A glutamate stands on a strand of the target, the phage head completion protein from Shewanella, and two arginines of the starting nanobody pair with it. All structures and effects here are computed, and none has been confirmed by experiment.

Target: MISAGQLRTPIYTMRPVQQRDEYGAETDIEYIRDKKLMARVKHINRNVNIDTGSREYLTDSVEIYCRYSSSLENMSLDYRILIKDKLYEIDTIQNQFYQNNAIVITATFNRE

Starting nanobody: QVQLVESGGALVQPGGSLRLSCAASGFTSSIYVARWYRQAPGKEREWVAGMSFGGNFTSYEDSVKGRFTISRDDARNTVYLQMNSLKPEDTAVYYCNVRGAEEYWGQGTQVTVSS

In silico complex, binder last:
Amino acid sequence: MISAGQLRTPIYTMRPVQQRDEYGAETDIEYIRDKKLMARVKHINRNVNIDTGSREYLTDSVEIYCRYSSSLENMSLDYRILIKDKLYEIDTIQNQFYQNNAIVITATFNRE
Amino acid sequence: QVQLVESGGALVQPGGSLRLSCAASGFTSSIYVARWYRQAPGKEREWVAGMSFGGNFTSYEDSVKGRFTISRDDARNTVYLQMNSLKPEDTAVYYCNVRGAEEYWGQGTQVTVSS
């Protein structure tokens, strides 16, 4: 059971919106704020060496613990999670305990 | 250059089992986010299963929960999808997706479940 006192970090679910120019042609995808949630965020600070032309990348991965809701459990993985000024890509959404009704979202932000 | 090669797709009877493999090469590190997708004829590609960095968390699309299991073997740099209790609606080309700093896709492996 996640206590309310542990859920201290505001996060936003971010919905993708396909943008179009004045002629109807698709352009960029923008992410708009969908829902604000209070969560417990655990940072997993791992360096990842990816052999993609000999560049090293720093990965900022998080585990986000929230109270259960069906909208979170069924959220599309093309949504993003905004924490402070970083837009994280969702990796997994897991109902951690049936009896405890908690959702864990894992998400990753990459920077060079 | 990073390359993903799926294997293990086959023709099986309903109720059967298969294990798909996704061998990743060109990495010097085995740490990545791994996912499986599938695409049935005439349908859009859909997410099936995912695994976080380190493999501590997994998630599954509702129709496969309890039947499919994603796993990984870091020594072999390979991701697996164990598929049990297969149904005709599981028929699709299955794609491996790996994301670190960049995102990579395999070419796919065909799974056919027919009575």
């Amino acid at each position: 059971m996640i206590s309310a006192g542990q859920l201290r970090t505001p996060i936003y679910t971010m919905r993708p919106v396909q943008q179009r120019d004045e002629y109807g042609a698709e352009t960029d995808i923008e992410y708009i704020r969908d829902k604000k949630l209070m969560a417990r965020v655990k940072h997993i600070n791992r360096n990842v060496n990816i052999d993609t032309g000999s560049r090293e990348y720093l990965t900022d991965s998080v585990e986000i613990y929230c109270r259960y809701s069906s909208s979170l459990e069924n959220m599309s993985l093309d949504y993003r999670i905004l924490i402070k000024d970083k837009l994280y890509e969702i990796d997994t959404i897991q109902n951690q305990f049936y009896q405890n009704n908690a959702i864990v979202i894992t998400a990753t932000f990459n920077r060079e | 250059q990073v390359q993903l090669v799926e294997s293990g797709g086959a023709l099986v009877q309903p109720g059967g089992s298969l294990r798909l493999s996704c061998a990743a090469s060109g990495f010097t590190s085995s740490i990545y986010v791994a996912r499986w997708y599938r695409q049935a004829p005439g349908k859009e590609r859909e997410w099936v299963a995912g695994m976080s960095f380190g493999g501590n968390f997994t998630s599954y699309e509702d129709s496969v929960k309890g039947r499919f299991t994603i796993s990984r073997d870091d020594a072999r740099n390979t991701v697996y999808l164990q598929m049990n209790s297969l149904k005709p609606e599981d028929t699709a080309v299955y794609y491996c997706n790996v994301r670190g700093a960049e995102e990579y896709w395999g070419q796919g492996t065909q799974v056919t479940v027919s009575s």

Numbering is sequential along each chain. Residues belong to the nanobody unless marked as the target's.

## Mutant 1

Problem: What does S29->T/F57->T do in CDR1 and CDR2?

Solution: It ranks worse, and the model cannot place it reliably. In the parent sequence, S29 grazes target N49, while F57 rests on target E63, Q94, V104 and T106. Threonine is probably too small to replace that ring.

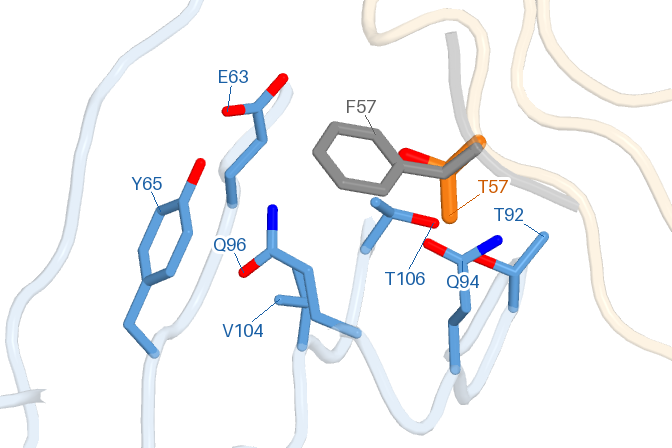
F57->T (old side chain gray, new orange) overlaid on the parent pose, with target E63, Q94, V104 and T106 in blue. Throughout, dashed lines are the polar contacts of just the one model drawn; only those that persist from model to model count as bonds in the text.

## Mutant 2

Problem: How does S52->F/Y104->F, in CDR2 and CDR3, fare?

Solution: Predicted binding is weaker, with no dependable pose. S52 sits against target T106, where a ring may not fit. Y104, which loses its hydroxyl, only brushes target T52 in the parent.

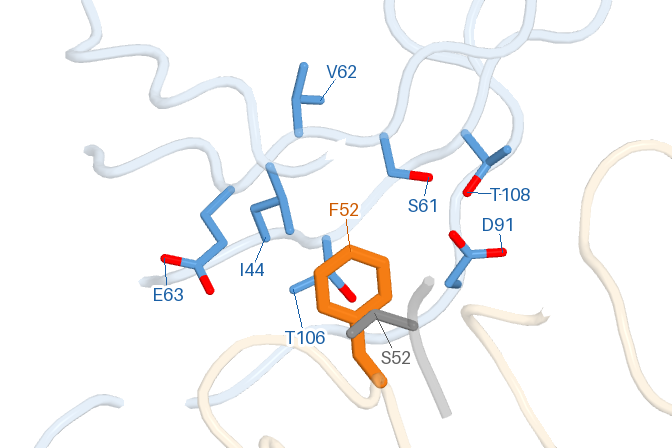
S52->F near target I44, E63 and T106.

## Mutant 3

Problem: What follows from R99->Q/G100->L in CDR3?

Solution: By the model, it is less likely to bind, and its placement is uncertain. Neutral glutamine cannot reproduce R99's salt bridges to target E89 and D91. Leucine may also disturb the G100 backbone, which hydrogen-bonds to target N110.

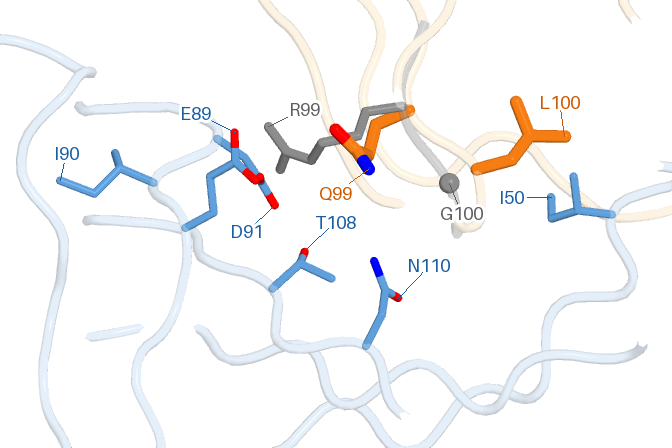
R99->Q/G100->L overlaid on the parent pose, near target E89, D91 and N110.

## Mutant 4

Problem: How does CDR2 respond to F53->W/T58->I?

Solution: The mutant ranks worse and has no trustworthy pose. F53 lies against target T59, and the T58 backbone hydrogen-bonds to target Q94. Tryptophan's bulk or the lost threonine hydroxyl could be responsible.

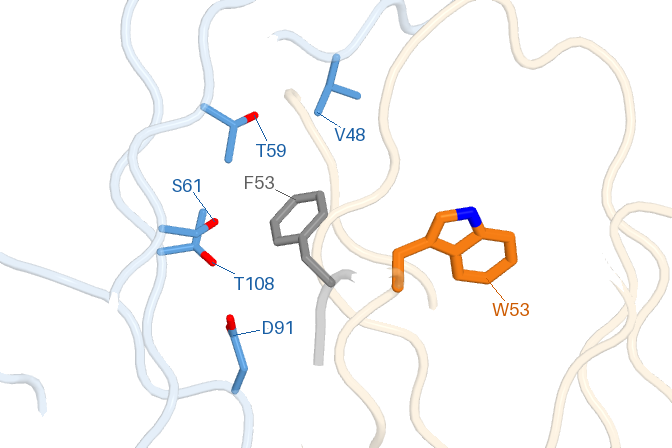
F53->W overlaid on the parent pose, near target T59 and S61.

## Mutant 5

Problem: What about I31->T/F53->M, in CDR1 and CDR2?

Solution: The pair is expected to enhance affinity and becomes the parent sequence. I31 only skims target R46, whereas threonine's hydroxyl allows a hydrogen bond to target N49. Flexible methionine keeps the contact with target T59. Either mutation could supply the gain.

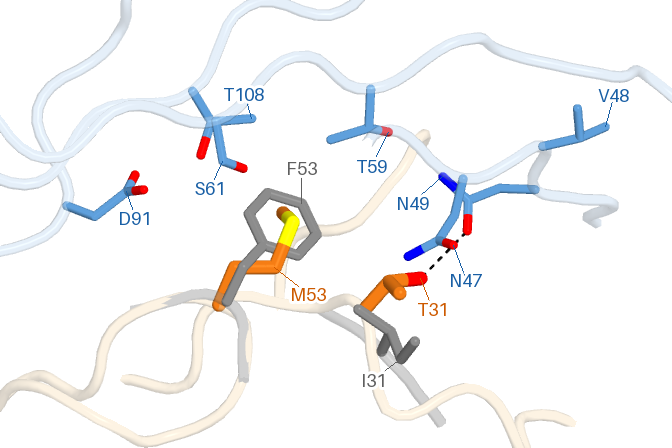
I31->T/F53->M near target N49 and T59.

## Mutant 6

Problem: What does M51->L/G54->T do in CDR2?

Solution: It ranks better, and both mutations are kept. Position 51 just grazes target T92 either way. Glycine 54 has no steady partner, but threonine reaches target I44, a plausible source of the improvement.

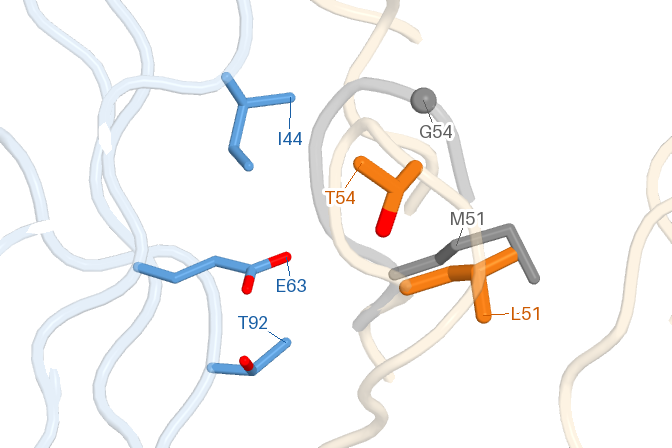
M51->L/G54->T near target I44 and T92.

## Mutant 7

Problem: How does L51->M/E102->L, in CDR2 and CDR3, compare?

Solution: Predicted binding is essentially unchanged, so the parent stays. Position 51 still skims target T92, and position 102 trades a faint touch on target R55 for one on target I50. Such marginal contacts apparently matter little.

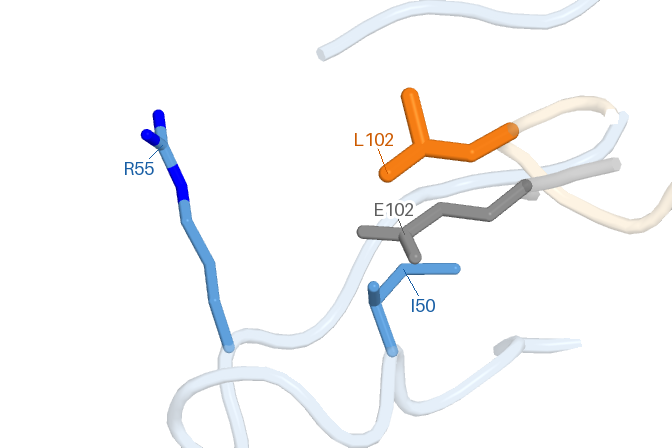
E102->L near target I50 and R55.

## Mutant 8

Problem: What comes of L51->T/S59->R in CDR2?

Solution: The model finds it far less likely to bind and cannot settle on a pose. Little S59 fits against target T92, which L51 merely brushes. Arginine may crowd that strand, although a polar residue at 51 could also unsettle the loop.

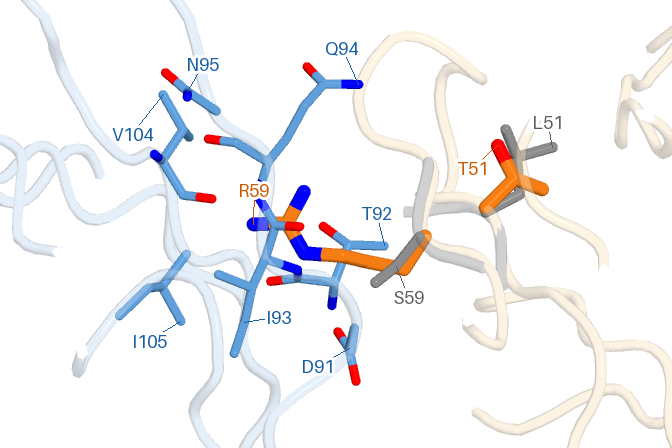
L51->T/S59->R overlaid on the parent pose, near target T92, I93 and Q94.

## Mutant 9

Problem: What happens with G50->S/G100->S, in CDR2 and CDR3?

Solution: Predicted binding is stronger, and this becomes the parent sequence. S50 adds light touches on target L77 and D91 to glycine's on target T92. S100 gives up the backbone hydrogen bond to target N110 and grazes target V48. These contacts do not clearly explain the gain.

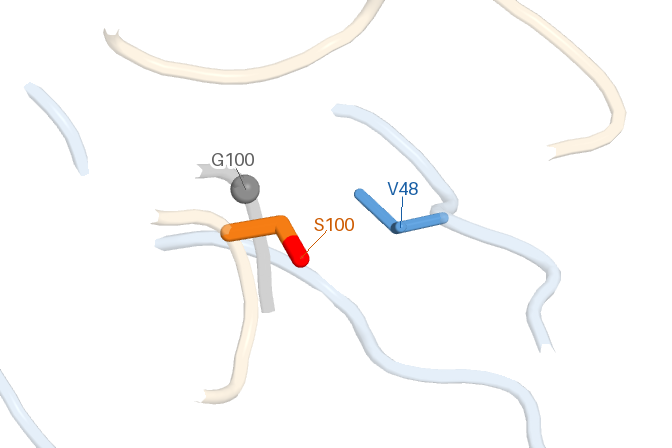
G100->S beside target V48.

## Mutant 10

Problem: How does F57->Y/S100->L, in CDR2 and CDR3, perform?

Solution: It ranks worse. Tyrosine retains the ring's contacts and hydrogen-bonds to target Y65, leucine skims target V48 and Y57, and S29 now packs against target V48. However, T58 loses its hydrogen bond to target Q94, which may outweigh those additions.

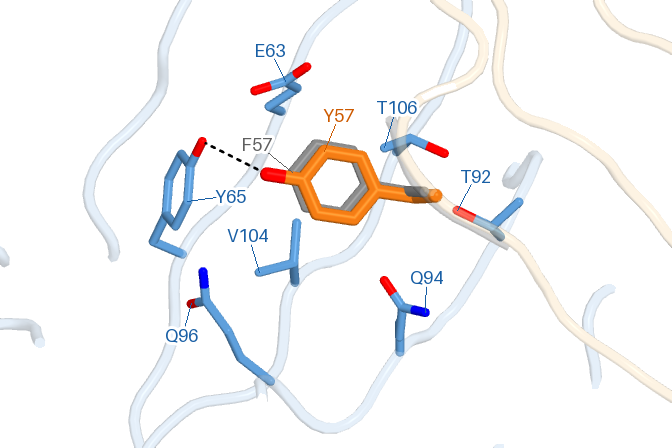
F57->Y near target E63, Y65, Q94 and V104.

## Mutant 11

Problem: What is the effect of L51->I/S59->I in CDR2?

Solution: It is expected to reduce affinity. I51 has no steady contact, while I59 lies against target L77, T92 and I93, and M53 picks up target S61. But serine's hydrogen bond to the target I93 backbone goes, as does T58's to target Q94. Extra packing seems a poor substitute.

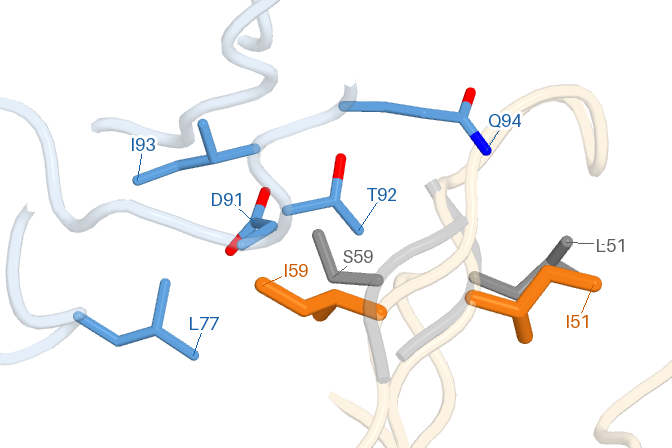
L51->I/S59->I near target L77, T92, I93 and Q94.

## Mutant 12

Problem: Where does T31->I/F57->L, in CDR1 and CDR2, land?

Solution: It ranks far worse, without a reliable pose. T31 lightly touches target R46, N47 and V48. Since the starting design docks with I31, suspicion falls on leucine, which lacks F57's flat face for covering target V104 and its neighbours.

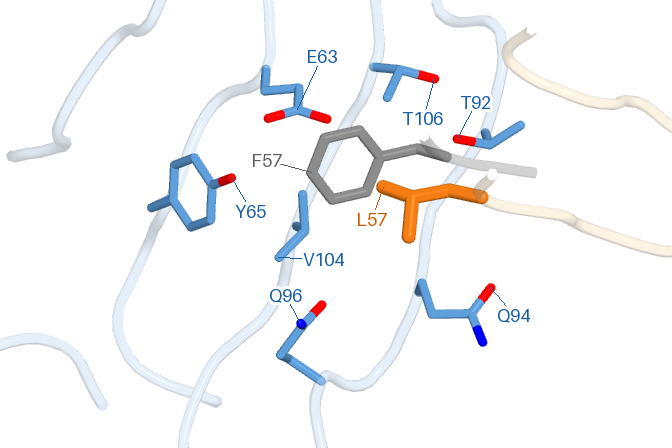
F57->L near target E63, Q94, V104 and T106.

## Mutant 13

Problem: What does S52->L/T58->H do in CDR2?

Solution: Predicted binding is much weaker, and the docking is uncertain. Leucine, like phenylalanine earlier, may be too large beside target T106. Histidine may also disrupt T58's hydrogen bond to target Q94.

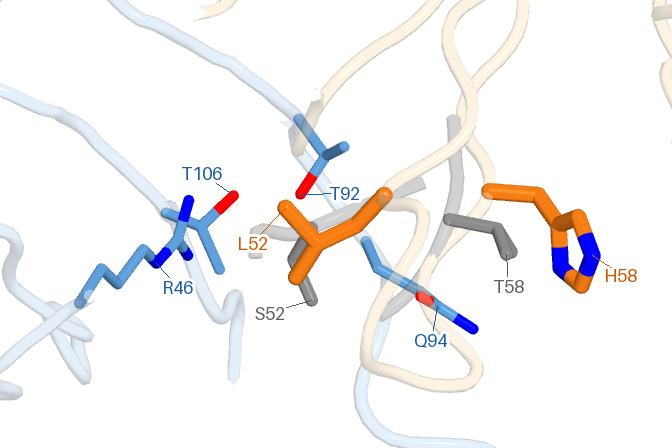
S52->L/T58->H near target Q94 and T106.

## Mutant 14

Problem: How does G26->N/S50->W, in CDR1 and CDR2, fare?

Solution: By the model, it is much less likely to bind, and no clear pose emerges. G26 makes a backbone-to-backbone hydrogen bond with target D51, perhaps helped by glycine's flexibility. Tryptophan may also overfill the space by target L77, D91 and T92.

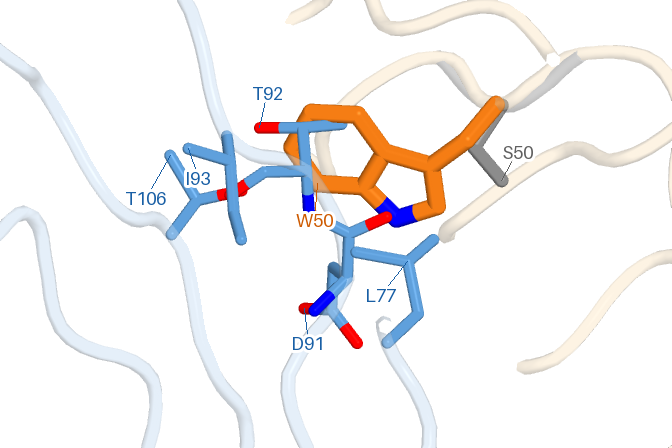
S50->W overlaid on the parent pose, near target L77, D91 and T92.

## Mutant 15

Problem: What follows from G26->R/R99->Y, in CDR1 and CDR3?

Solution: It ranks far worse and cannot be placed with confidence. The parent's R99 salt-bridges target E89 and hydrogen-bonds to target N110. Tyrosine removes that charge, and arginine at 26 may strain the backbone pairing with target D51.

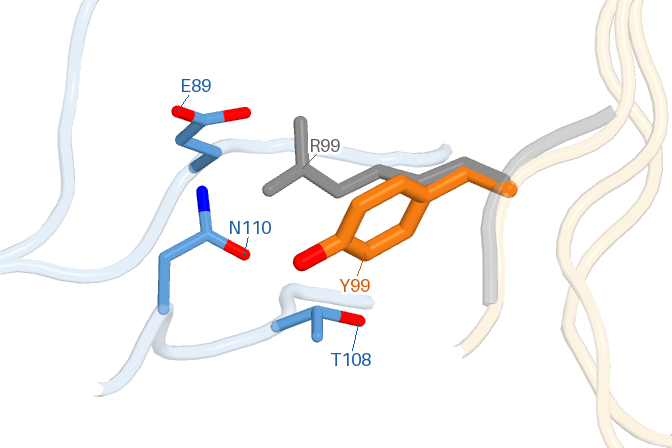
R99->Y overlaid on the parent pose, near target E89 and N110.

## Mutant 16

Problem: What about T31->L/F57->Y, in CDR1 and CDR2?

Solution: Predicted binding is weaker. Leucine packs against target R46, which threonine only brushes, and tyrosine again adds a hydrogen bond to target Y65. The contacts do not explain the decline, though both F57->Y mutants rank worse, hinting that the hydroxyl carries a cost.

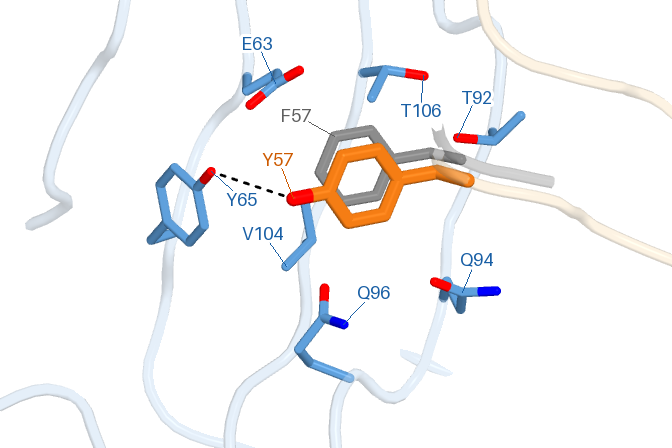
F57->Y beside target E63, Y65, V104 and T106.

## Mutant 17

Problem: What comes of G26->Y/R99->F, in CDR1 and CDR3?

Solution: It is expected to reduce affinity sharply, and its pose is unresolved. Phenylalanine offers neither a charge for target E89 nor a hydrogen-bond donor for target N110. Tyrosine may disturb the backbone link to target D51, so the blame cannot be divided.

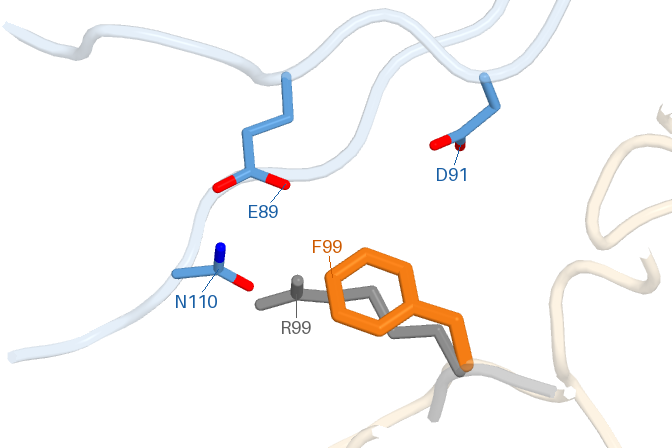
R99->F near target E89, D91 and N110.

## What the target wants

The best design is mutant 9, carrying I31->T/G50->S/M51->L/F53->M/G54->T/G100->S. It ranks far better than the start, with a moderately confident predicted interface.

Final nanobody: QVQLVESGGALVQPGGSLRLSCAASGFTSSTYVARWYRQAPGKEREWVASLSMTGNFTSYEDSVKGRFTISRDDARNTVYLQMNSLKPEDTAVYYCNVRSAEEYWGQGTQVTVSS

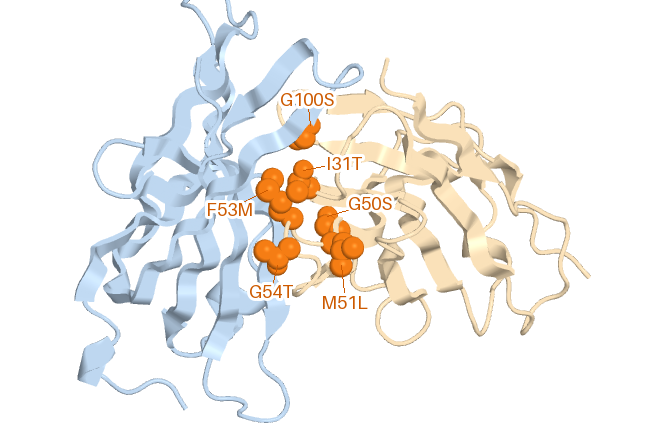
The final complex, with the target pale blue, the nanobody pale orange and side chains that differ from the start as orange spheres.

Because every mutant changes two positions, single-residue preferences remain inferences. In CDR2, the predictions favor phenylalanine at 57 over target E63, Q94, V104 and T106, small residues at 50 and 52, and methionine at 53 against target T59. They also favor the hydroxyl-bearing T58 and S59, which hydrogen-bond to target Q94 and the target I93 backbone.

In CDR3, they favor arginine at 99 for target E89 and N110. A101 rests on target Y57, and E102 salt-bridges target R55 in the final model, though it appears replaceable. In CDR1, they favor threonine at 31 and glycine at 26, with the G26 and T28 backbones pairing with target D51 and N49. Untested packing comes from F27, V33 and W47, on target I50, D91 and L77 respectively.

The predictions argue against bulk at 50, 52 and 59, replacing G26 or F57, removing the charge at 99, and trading the CDR2 hydrogen bonds for more hydrophobic contact.